Point mutations in a nanobody designed against a nuclear transport factor 2 family protein

The target is a nuclear transport factor 2 family protein from an unclassified Pelagibacterium.

Target sequence: MKRAKSDFDAFFQSYVRAYNRSLGESVDVHGIRSHFSESFIAAGPGTVMTGDNDETFTETLQKGYAFYKSIGTRRMEVTSVEVTDIDEEHYLAKVGYQAQYEKDGEAIAIPFCVSYLLEERDGRLKVFGFVAGDEMELYRQHGLIER

Starting nanobody, numbered sequentially along the chain: QVQLVESGGGLVQAGGSLRLSCAVSGRTFSNYDTGWFRQAPGKEREFVATILSDINSPLYADSVKGRFTISRDTAKNMVFLQMNSLKIEDTALYYCAVERFYFLGGKVFLHEDTYWGQGTQVTVSS

Predicted starting complex, target first:
């Protein structure tokens, strides 16, 4: 059965809320992990690898959110969601984000996009793959980390 | 194969200091992050500190920021964790880990080639 566009909007809003909570005092591990399938494919510049949605992912999330806070991340928001049906149970979502940072008293905003592969699982949407750009290079270009 | 040997754990009074060492054999550090995790009884293993090889910069968990300092001697293939102002809640088995972080974007970190030491016990008493 096809989903309404608003379901995808709600899915990514829910993900971003969990992301923003995780910039606080503790990582919202359940909120983040609930958006991912048991296994997923992650791709970026020059690489493809697999991830498992298990306790290894939990440990990685703790380190990852420590990094995001260390570069001054204040919040992230969804700016666009474009969905293409692959079949009755699989979707491609191109998602635009903007993240806000503060460094040395200056506010910095960085737009970026991620493409997601979504599946239907037990009546819920789950990410089973994604392709992202070079976020580390974006951080270097904006002076958030050293070259 | 990479091997990791931790040392420097022990019993210390709250407010005291300890310095943990990790000797890494097998491979050089140039392409890997080296750091520390800890596990208290009945709790999940948690991140403590690492040196991010991509930017050669330390990264700390909030709970240890300002009290712990990570450092590296690349020539000797050693990594150190200086722990000051120790608290009872710092009591844990401390693991040295070498891993390749693969930052893929989309706000997801993944890692591969993780190697763990056997751990060294730190016990902080009142």
């Amino acid at each position: 059965m096809k989903r309404a566009k608003s379901d995808f909007d709600a899915f990514f809003q829910s993900y971003v809320r969990a992301y923003n909570r995780s910039l606080g005092e503790s990582v919202d591990v359940h909120g983040i992990r609930s958006h991912f399938s048991e296994s997923f494919i992650a791709a970026g510049p020059g690489t493809v690898m697999t991830g498992d949605n298990d306790e290894t992912f939990t440990e990685t999330l703790q380190k990852g959110y420590a990094f995001y806070k260390s570069i001054g991340t204040r919040r992230m928001e969804v700016t666009s969601v474009e969905v293409t049906d692959i079949d009755e149970e699989h979707y491609l979502a191109k998602v635009g984000y903007q993240a806000q940072y503060e460094k040395d008293g200056e506010a910095i905003a960085i737009p970026f996009c991620v493409s997601y592969l979504l599946e239907e699982r037990d009546g819920r949407l789950k990410v089973f793959g994604f392709v992202a750009g070079d976020e580390m290079e974006l951080y270097r270009q904006h002076g958030l980390i050293e070259r | 194969q990479v091997q990791l040997v931790e040392s420097g754990g022990g019993l210390v009074q709250a407010g005291g200091s300890l310095r943990l060492s990790c000797a890494v054999s097998g491979r050089t550090f140039s392409n890997y992050d080296t750091g520390w995790f800890r596990q208290a009884p009945g709790k999940e293993r948690e991140f403590v500190a690492t040196i991010l090889s991509d930017i050669n910069s330390p990264l700390y968990a909030d709970s240890v920021k300002g009290r712990f300092t990570i450092s590296r001697d690349t020539a000797k293939n050693m990594v150190f964790l200086q722990m000051n102002s120790l608290k009872i809640e710092d009591t844990a088995l401390y693991y040295c880990a070498v891993e390749r972080f693969y930052f893929l974007g989309g706000k997801v970190f993944l890692h591969e080639d993780t190697y763990w030491g056997q751990g060294t016990q730190v016990t902080v008493s009142s």

All the structures and binding outcomes described here are computed predictions, and none has been measured.

The first step, F103P in the nanobody's CDR3, scores below the starting design, which remains the parent, the design on which the next mutation is made. The phenylalanine lies against target residues Y68, E135, M136 and Y139. Proline keeps M136 and picks up F67 but lets go of the rest, and the binder's K107 loses its hydrogen bond to target Y101. Proline is probably too short to fill this space between helices, and it may also constrain the loop.

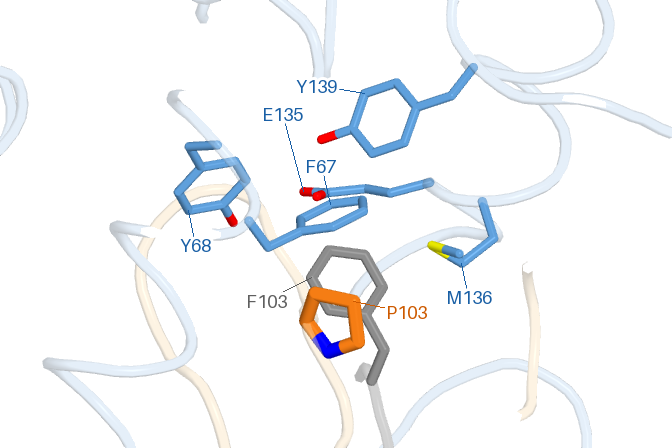
F103P is shown with target residues F67, Y68, E135, M136 and Y139, with the old side chain in gray, the new one in orange and the target's residues in blue. Here and below, any dashes link polar atoms that lie close in one sampled model; some don't hold up in repeat predictions, and the text doesn't count them.

L59Y, in CDR2, gives a large predicted loss and is dropped. The leucine rests on A66 and F67, a nonpolar patch on a target helix. With tyrosine the nanobody cannot be placed reliably, so there are no new contacts to interpret, though a long, rigid ring may fit the patch less well than leucine.

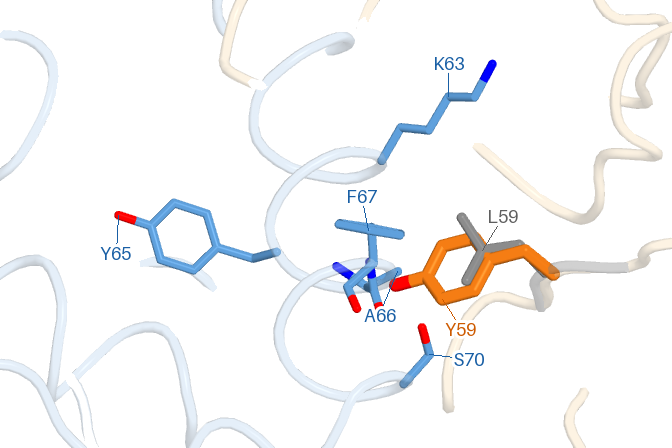
L59Y, laid onto the earlier design's pose, is shown beside target K63, Y65, A66, F67 and S70.

With Y102W in CDR3, predicted affinity is essentially unchanged, and the parent keeps its tyrosine. Both rings touch M49 on a target strand, and tryptophan also reaches the target's T47. That extra surface appears to be worth little at this position.

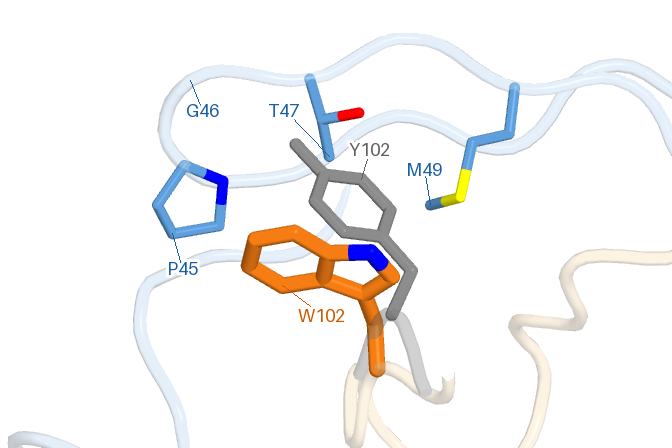
Y102W is shown with target P45, G46, T47 and M49.

F103L scores about level with the parent and is not carried forward. Leucine holds on to target Y68, M136 and Y139 and trades E135 for F67. The hydrogen bond from binder K107 to target Y101 disappears, just as it does with proline, so that bond alone is unlikely to explain proline's result. The comparison suggests that position 103 needs a hydrophobic side chain with enough reach, aromatic or not.

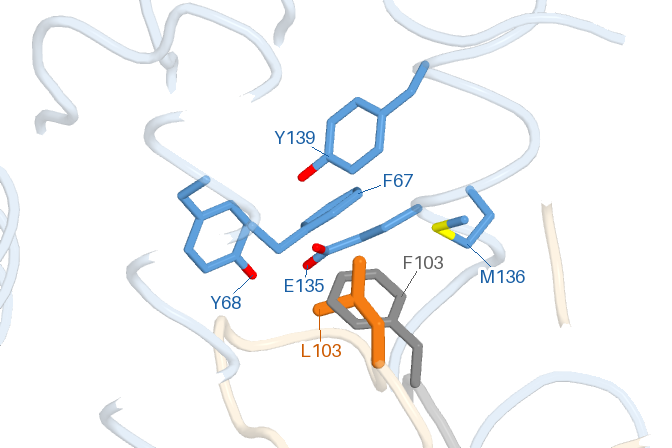
F103L is shown among target F67, Y68, E135, M136 and Y139.

F101I, also in CDR3, is predicted to bind worse, so the phenylalanine stays. Either side chain leans on target K63, and in the variant the binder's F37 and E99 also close in on that lysine. The contacts do not account for the loss.

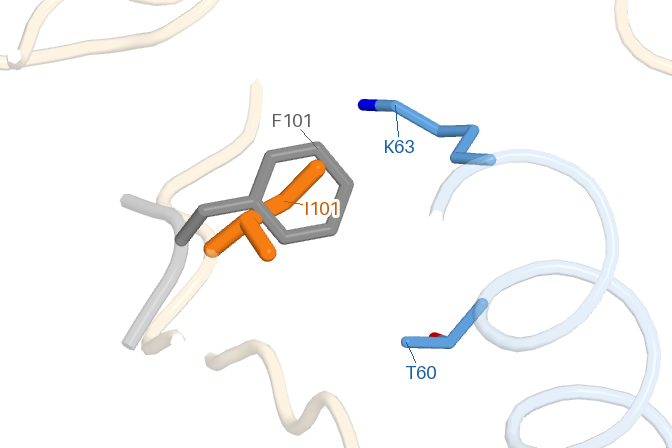
F101I is shown next to target T60 and K63.

D54E in CDR2 increases predicted affinity and becomes the parent. Aspartate already forms a salt bridge with target R140. Glutamate keeps that bridge and also lies against the target's M136 and R140, although binder L104 slips off target A42. The extra methylene probably lets the side chain settle onto this helix while keeping its charge paired.

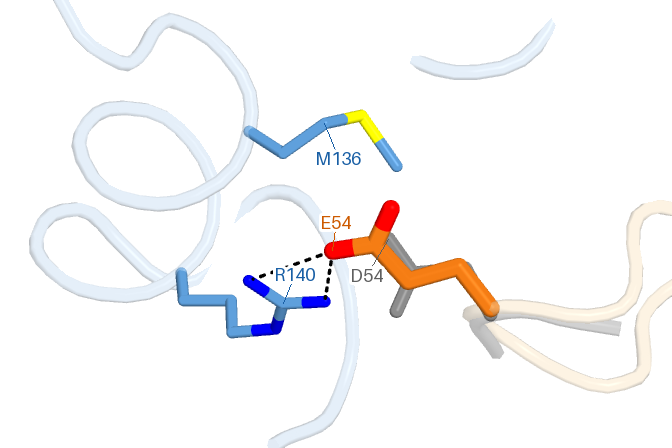
D54E is shown with target M136 and R140.

On this new parent, L59N is a far poorer predicted binder and is discarded. The prediction yields no dependable arrangement of the complex. A reasonable inference is that a polar amide cannot replace leucine's hydrophobic fit against target A66 and F67.

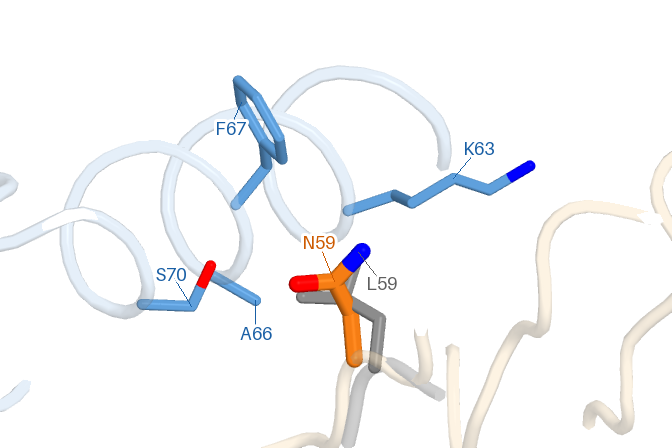
L59N, laid onto the earlier design's pose, is shown near target K63, A66, F67 and S70.

F109P in CDR3 brings a predicted gain and is kept alongside D54E. The phenylalanine touches target G64 and F67, whereas proline nestles against T60, L61, G64 and Y68 of the same helix. The binder's F101 and F103 now reach target G64 as well. A glycine leaves a hollow on a helix surface, and removing the bulky ring may let the loop sit closer around it, with proline perhaps steadying the backbone. The gain comes even though target E135 loses its salt bridge with binder K107 and its hydrogen bond to the backbone of binder G106.

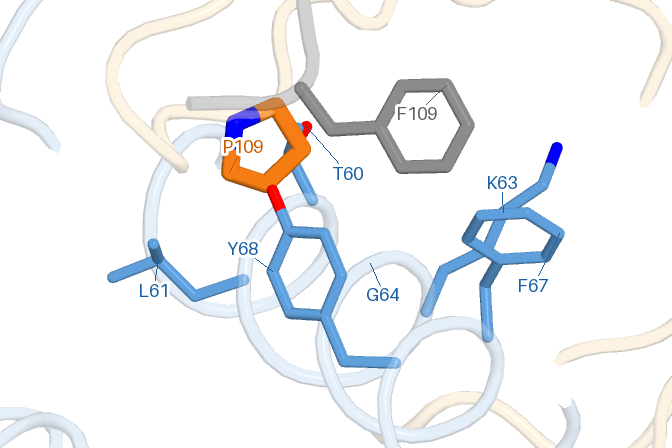
F109P is shown against target T60, L61, K63, G64, F67 and Y68.

Predicted affinity decreases sharply with D33E in CDR1, and the parent is unchanged. The aspartate forms a salt bridge with target K63, a lysine that also pairs with binder E99 and touches binder F47, T50 and F101. The glutamate variant's placement is too uncertain to read. The same lengthening that helps at position 54 may simply find no room around this closely surrounded lysine.

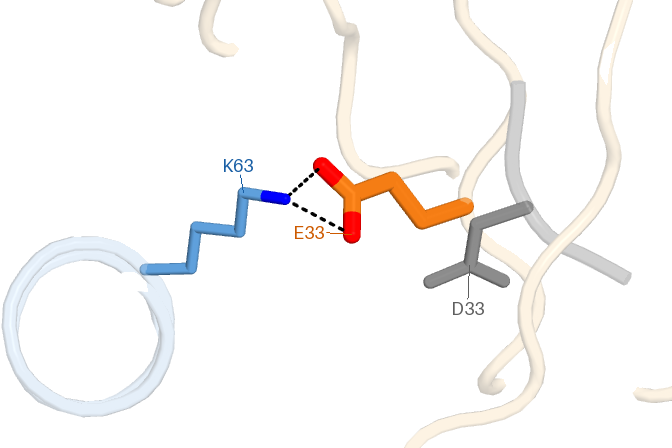
D33E is shown with target K63.

F101L scores below the parent and is set aside. In this parent the ring spans target T60, K63 and G64, while leucine reaches only K63. Binder K107 regains its salt bridge with target E135, but that does not make up the difference. Since isoleucine also falls short here, the broad, flat ring seems to cover the helix in a way that branched aliphatic side chains cannot.

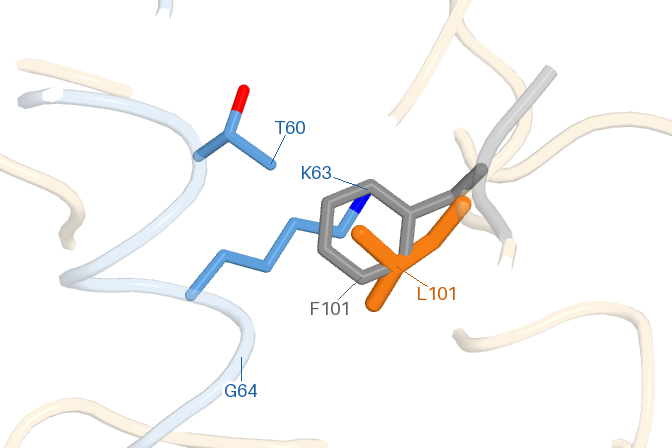
F101L is shown beside target T60, K63 and G64.

L59W is predicted to bind far worse, and leucine stays. Locally the tryptophan looks comfortable: it retains target A66 and F67, touches K63 and forms a hydrogen bond to that residue's backbone. Further off, however, framework residues F37 and R45 of the binder lose their packing against target E59, and binder F47 loses its backbone hydrogen bond to target Q62. The large ring may be levering the body of the nanobody away from the helix.

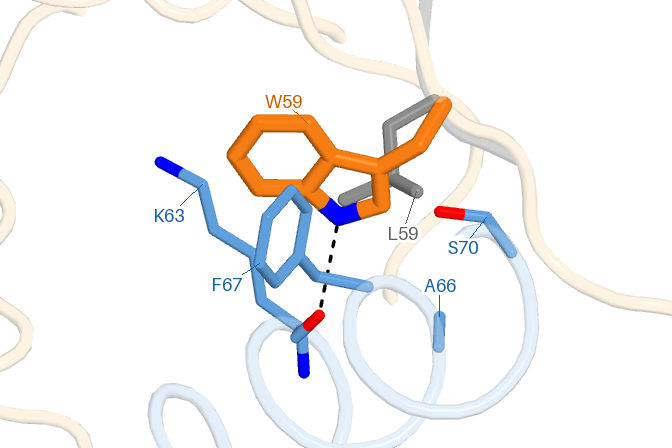
L59W is shown with target K63, A66, F67 and S70.

L59F scores far below the parent and is not kept. The ring touches target K63 and S70 in addition to A66 and F67, but the salt bridge from binder D33 to target K63 breaks. Binder F37 also leaves target E59, and binder K107 no longer lies against target Y68. With tyrosine, tryptophan, phenylalanine and asparagine all costly, position 59 appears to need both the moderate size and the nonpolar character of leucine.

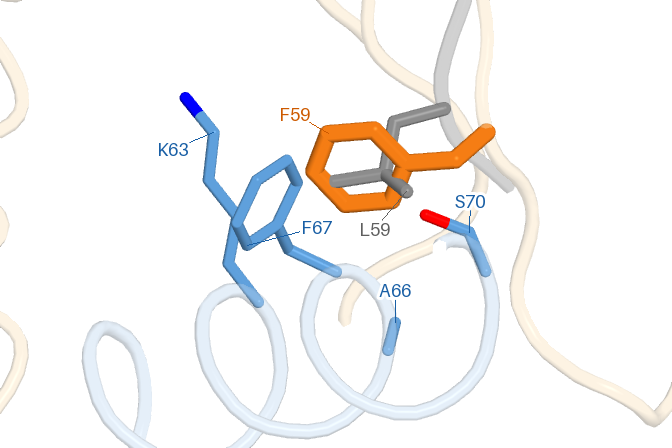
L59F is shown next to target K63, A66, F67 and S70.

H111S in CDR3 makes a better predicted binder and joins D54E+F109P in the parent. Histidine touches target T56 and forms a hydrogen bond to target T60. Serine gives up T56 but keeps the bond and sits close against T60, while binder R45 loses its packing against target E59. A small hydroxyl side chain plausibly supplies the useful polar contact with less bulk to accommodate.

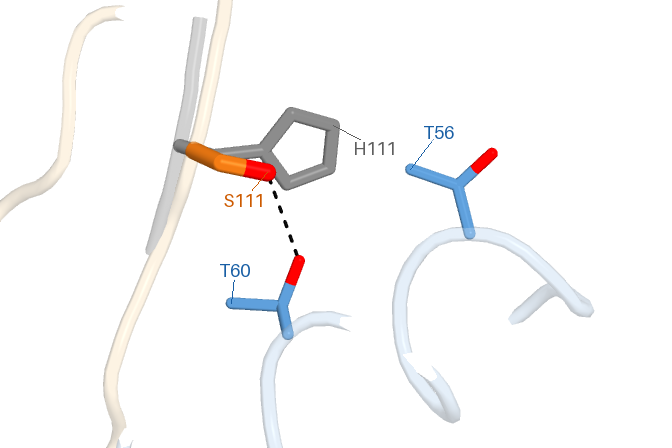
H111S is shown with target T56 and T60.

V108T in CDR3 makes no appreciable difference to predicted affinity, so valine is retained. The valine sits in an aromatic pocket formed by target F36, F40, F57 and F130, and threonine keeps all of these but F40. The two side chains have nearly the same branched shape, which probably explains why a hydroxyl is tolerated in such nonpolar surroundings.

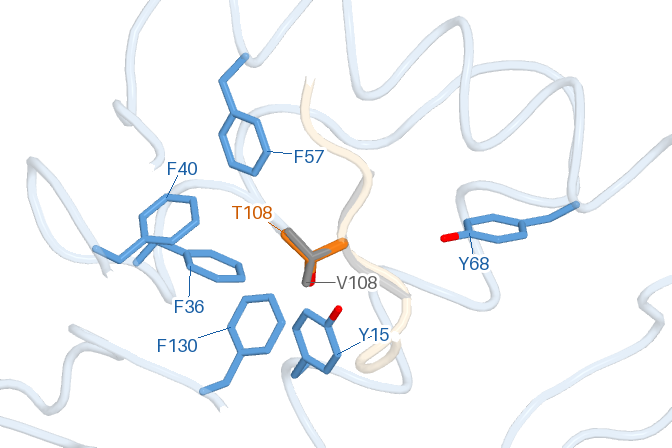
V108T is shown among target Y15, F36, F40, F57, Y68 and F130.

G106Q in CDR3 is a predicted loss and is left behind. The glycine's backbone forms a hydrogen bond to target Y15. Glutamine instead reaches target F112, V114 and E135 and makes hydrogen bonds with G133 and E135, while the Y15 bond passes to binder K107. Its neighbours in the loop pay for this: F103 loses target G64, G105 loses its hydrogen bond to target E135, and V108 loses target F40. Making room for a side chain here seems to unseat the surrounding loop.

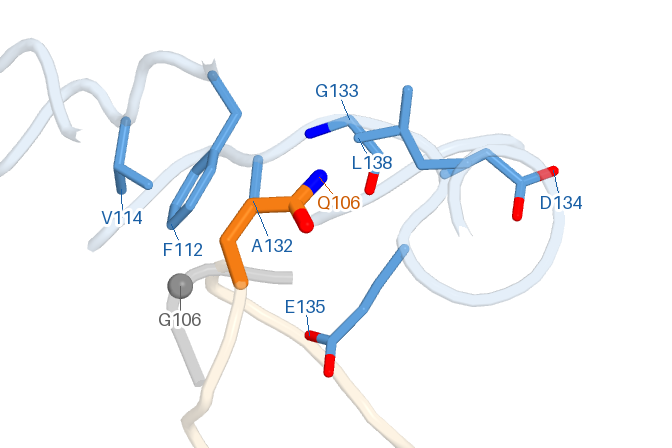
G106Q is shown with target residues including F112, V114, G133 and E135.

L104F in CDR3 scores above the parent and is carried forward. Leucine touches A42, T47 and M49 on the target's strands, and phenylalanine keeps these while extending to A43, G44 and F130. Binder L110 also gains target G51 and F57, and binder E112 reaches target M49, although binder G105 loses its hydrogen bond to target E135. The ring probably covers a stretch of sheet that leucine only partly fills.

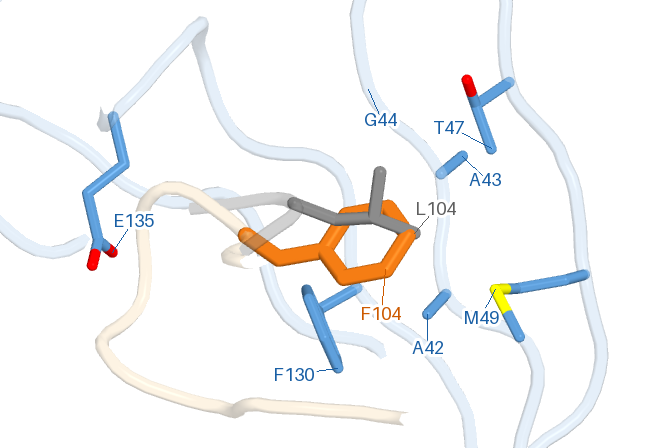
L104F is shown against target A42, A43, G44, T47, M49, F130 and E135.

S111W causes a steep decrease in predicted affinity, and serine stays. Tryptophan presses against target T60 and K63 but gives up the hydrogen bond to T60. The binder also loses the salt bridge from its D33 to target K63, along with the contacts of its F47 and F101 with target A66 and G64, respectively. Bulk here apparently disturbs the grip on the helix, which fits with serine scoring above histidine.

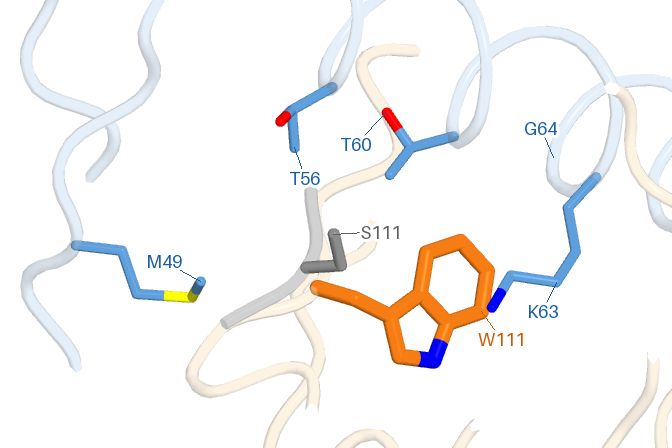
S111W is shown near target M49, T56, T60, K63 and G64.

G106P is predicted to bind worse and is not adopted. Proline gains a contact with target F112 but loses the backbone hydrogen bond to target Y15, and binder F101 comes away from target G64. Taken with the glutamine result, this suggests that the loop relies on glycine's small size or backbone freedom at this position.

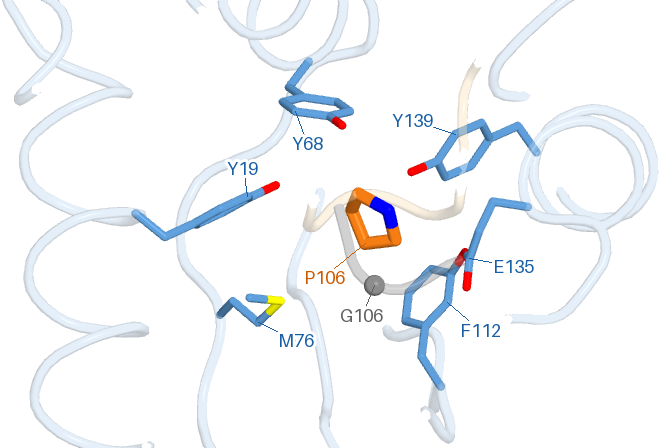
G106P, with the old binder laid onto the new pose, is shown among target Y19, Y68, M76, F112, E135 and Y139.

The best design of the run carries D54E+L104F+F109P+H111S. It is predicted to bind far better than the starting nanobody, and its interface is modelled with confidence.

Final sequence: QVQLVESGGGLVQAGGSLRLSCAVSGRTFSNYDTGWFRQAPGKEREFVATILSEINSPLYADSVKGRFTISRDTAKNMVFLQMNSLKIEDTALYYCAVERFYFFGGKVPLSEDTYWGQGTQVTVSS

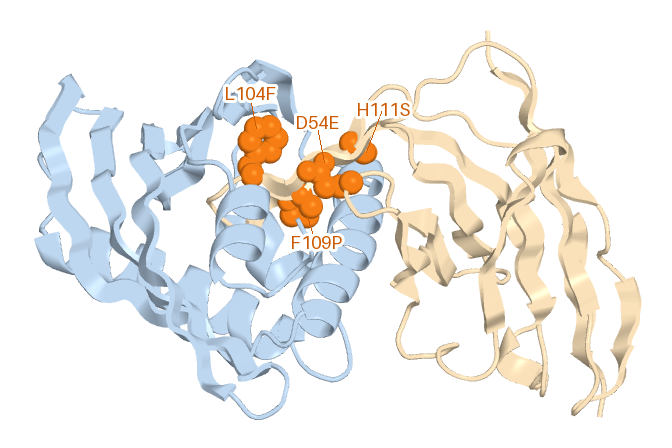
The whole final complex is shown with the target in pale blue, the binder in pale orange and the side chains that differ from the start as orange spheres.

Against this target, the predictions favor a largely hydrophobic CDR3 fitted between the helices and the sheet. Binder position 101 does best with phenylalanine, 103 accepts phenylalanine or leucine, and 104 prefers the larger ring against the strands. Position 102 takes tyrosine or tryptophan, and 108 takes valine or threonine. Compact residues are favored elsewhere in the loop: glycine at 106, proline at 109 beside target G64, and serine at 111 to bond with target T60. The binder's K107 and L110 are also well embedded in the modelled interface, but no mutation tests them.

Outside CDR3, the predictions favor leucine at 59 on target A66 and F67, and acidic side chains matched in length to their partners: aspartate at 33 for target K63 and glutamate at 54 for target R140. They disfavor an aromatic ring or asparagine at 59, glutamate at 33, branched aliphatic residues at 101, proline at 103, glutamine or proline at 106, and bulk at 111. Several of these mutations add contacts of their own while costing others elsewhere, so a larger side chain is most likely to bring a predicted gain where it leaves the hold on the target helix around K63 intact.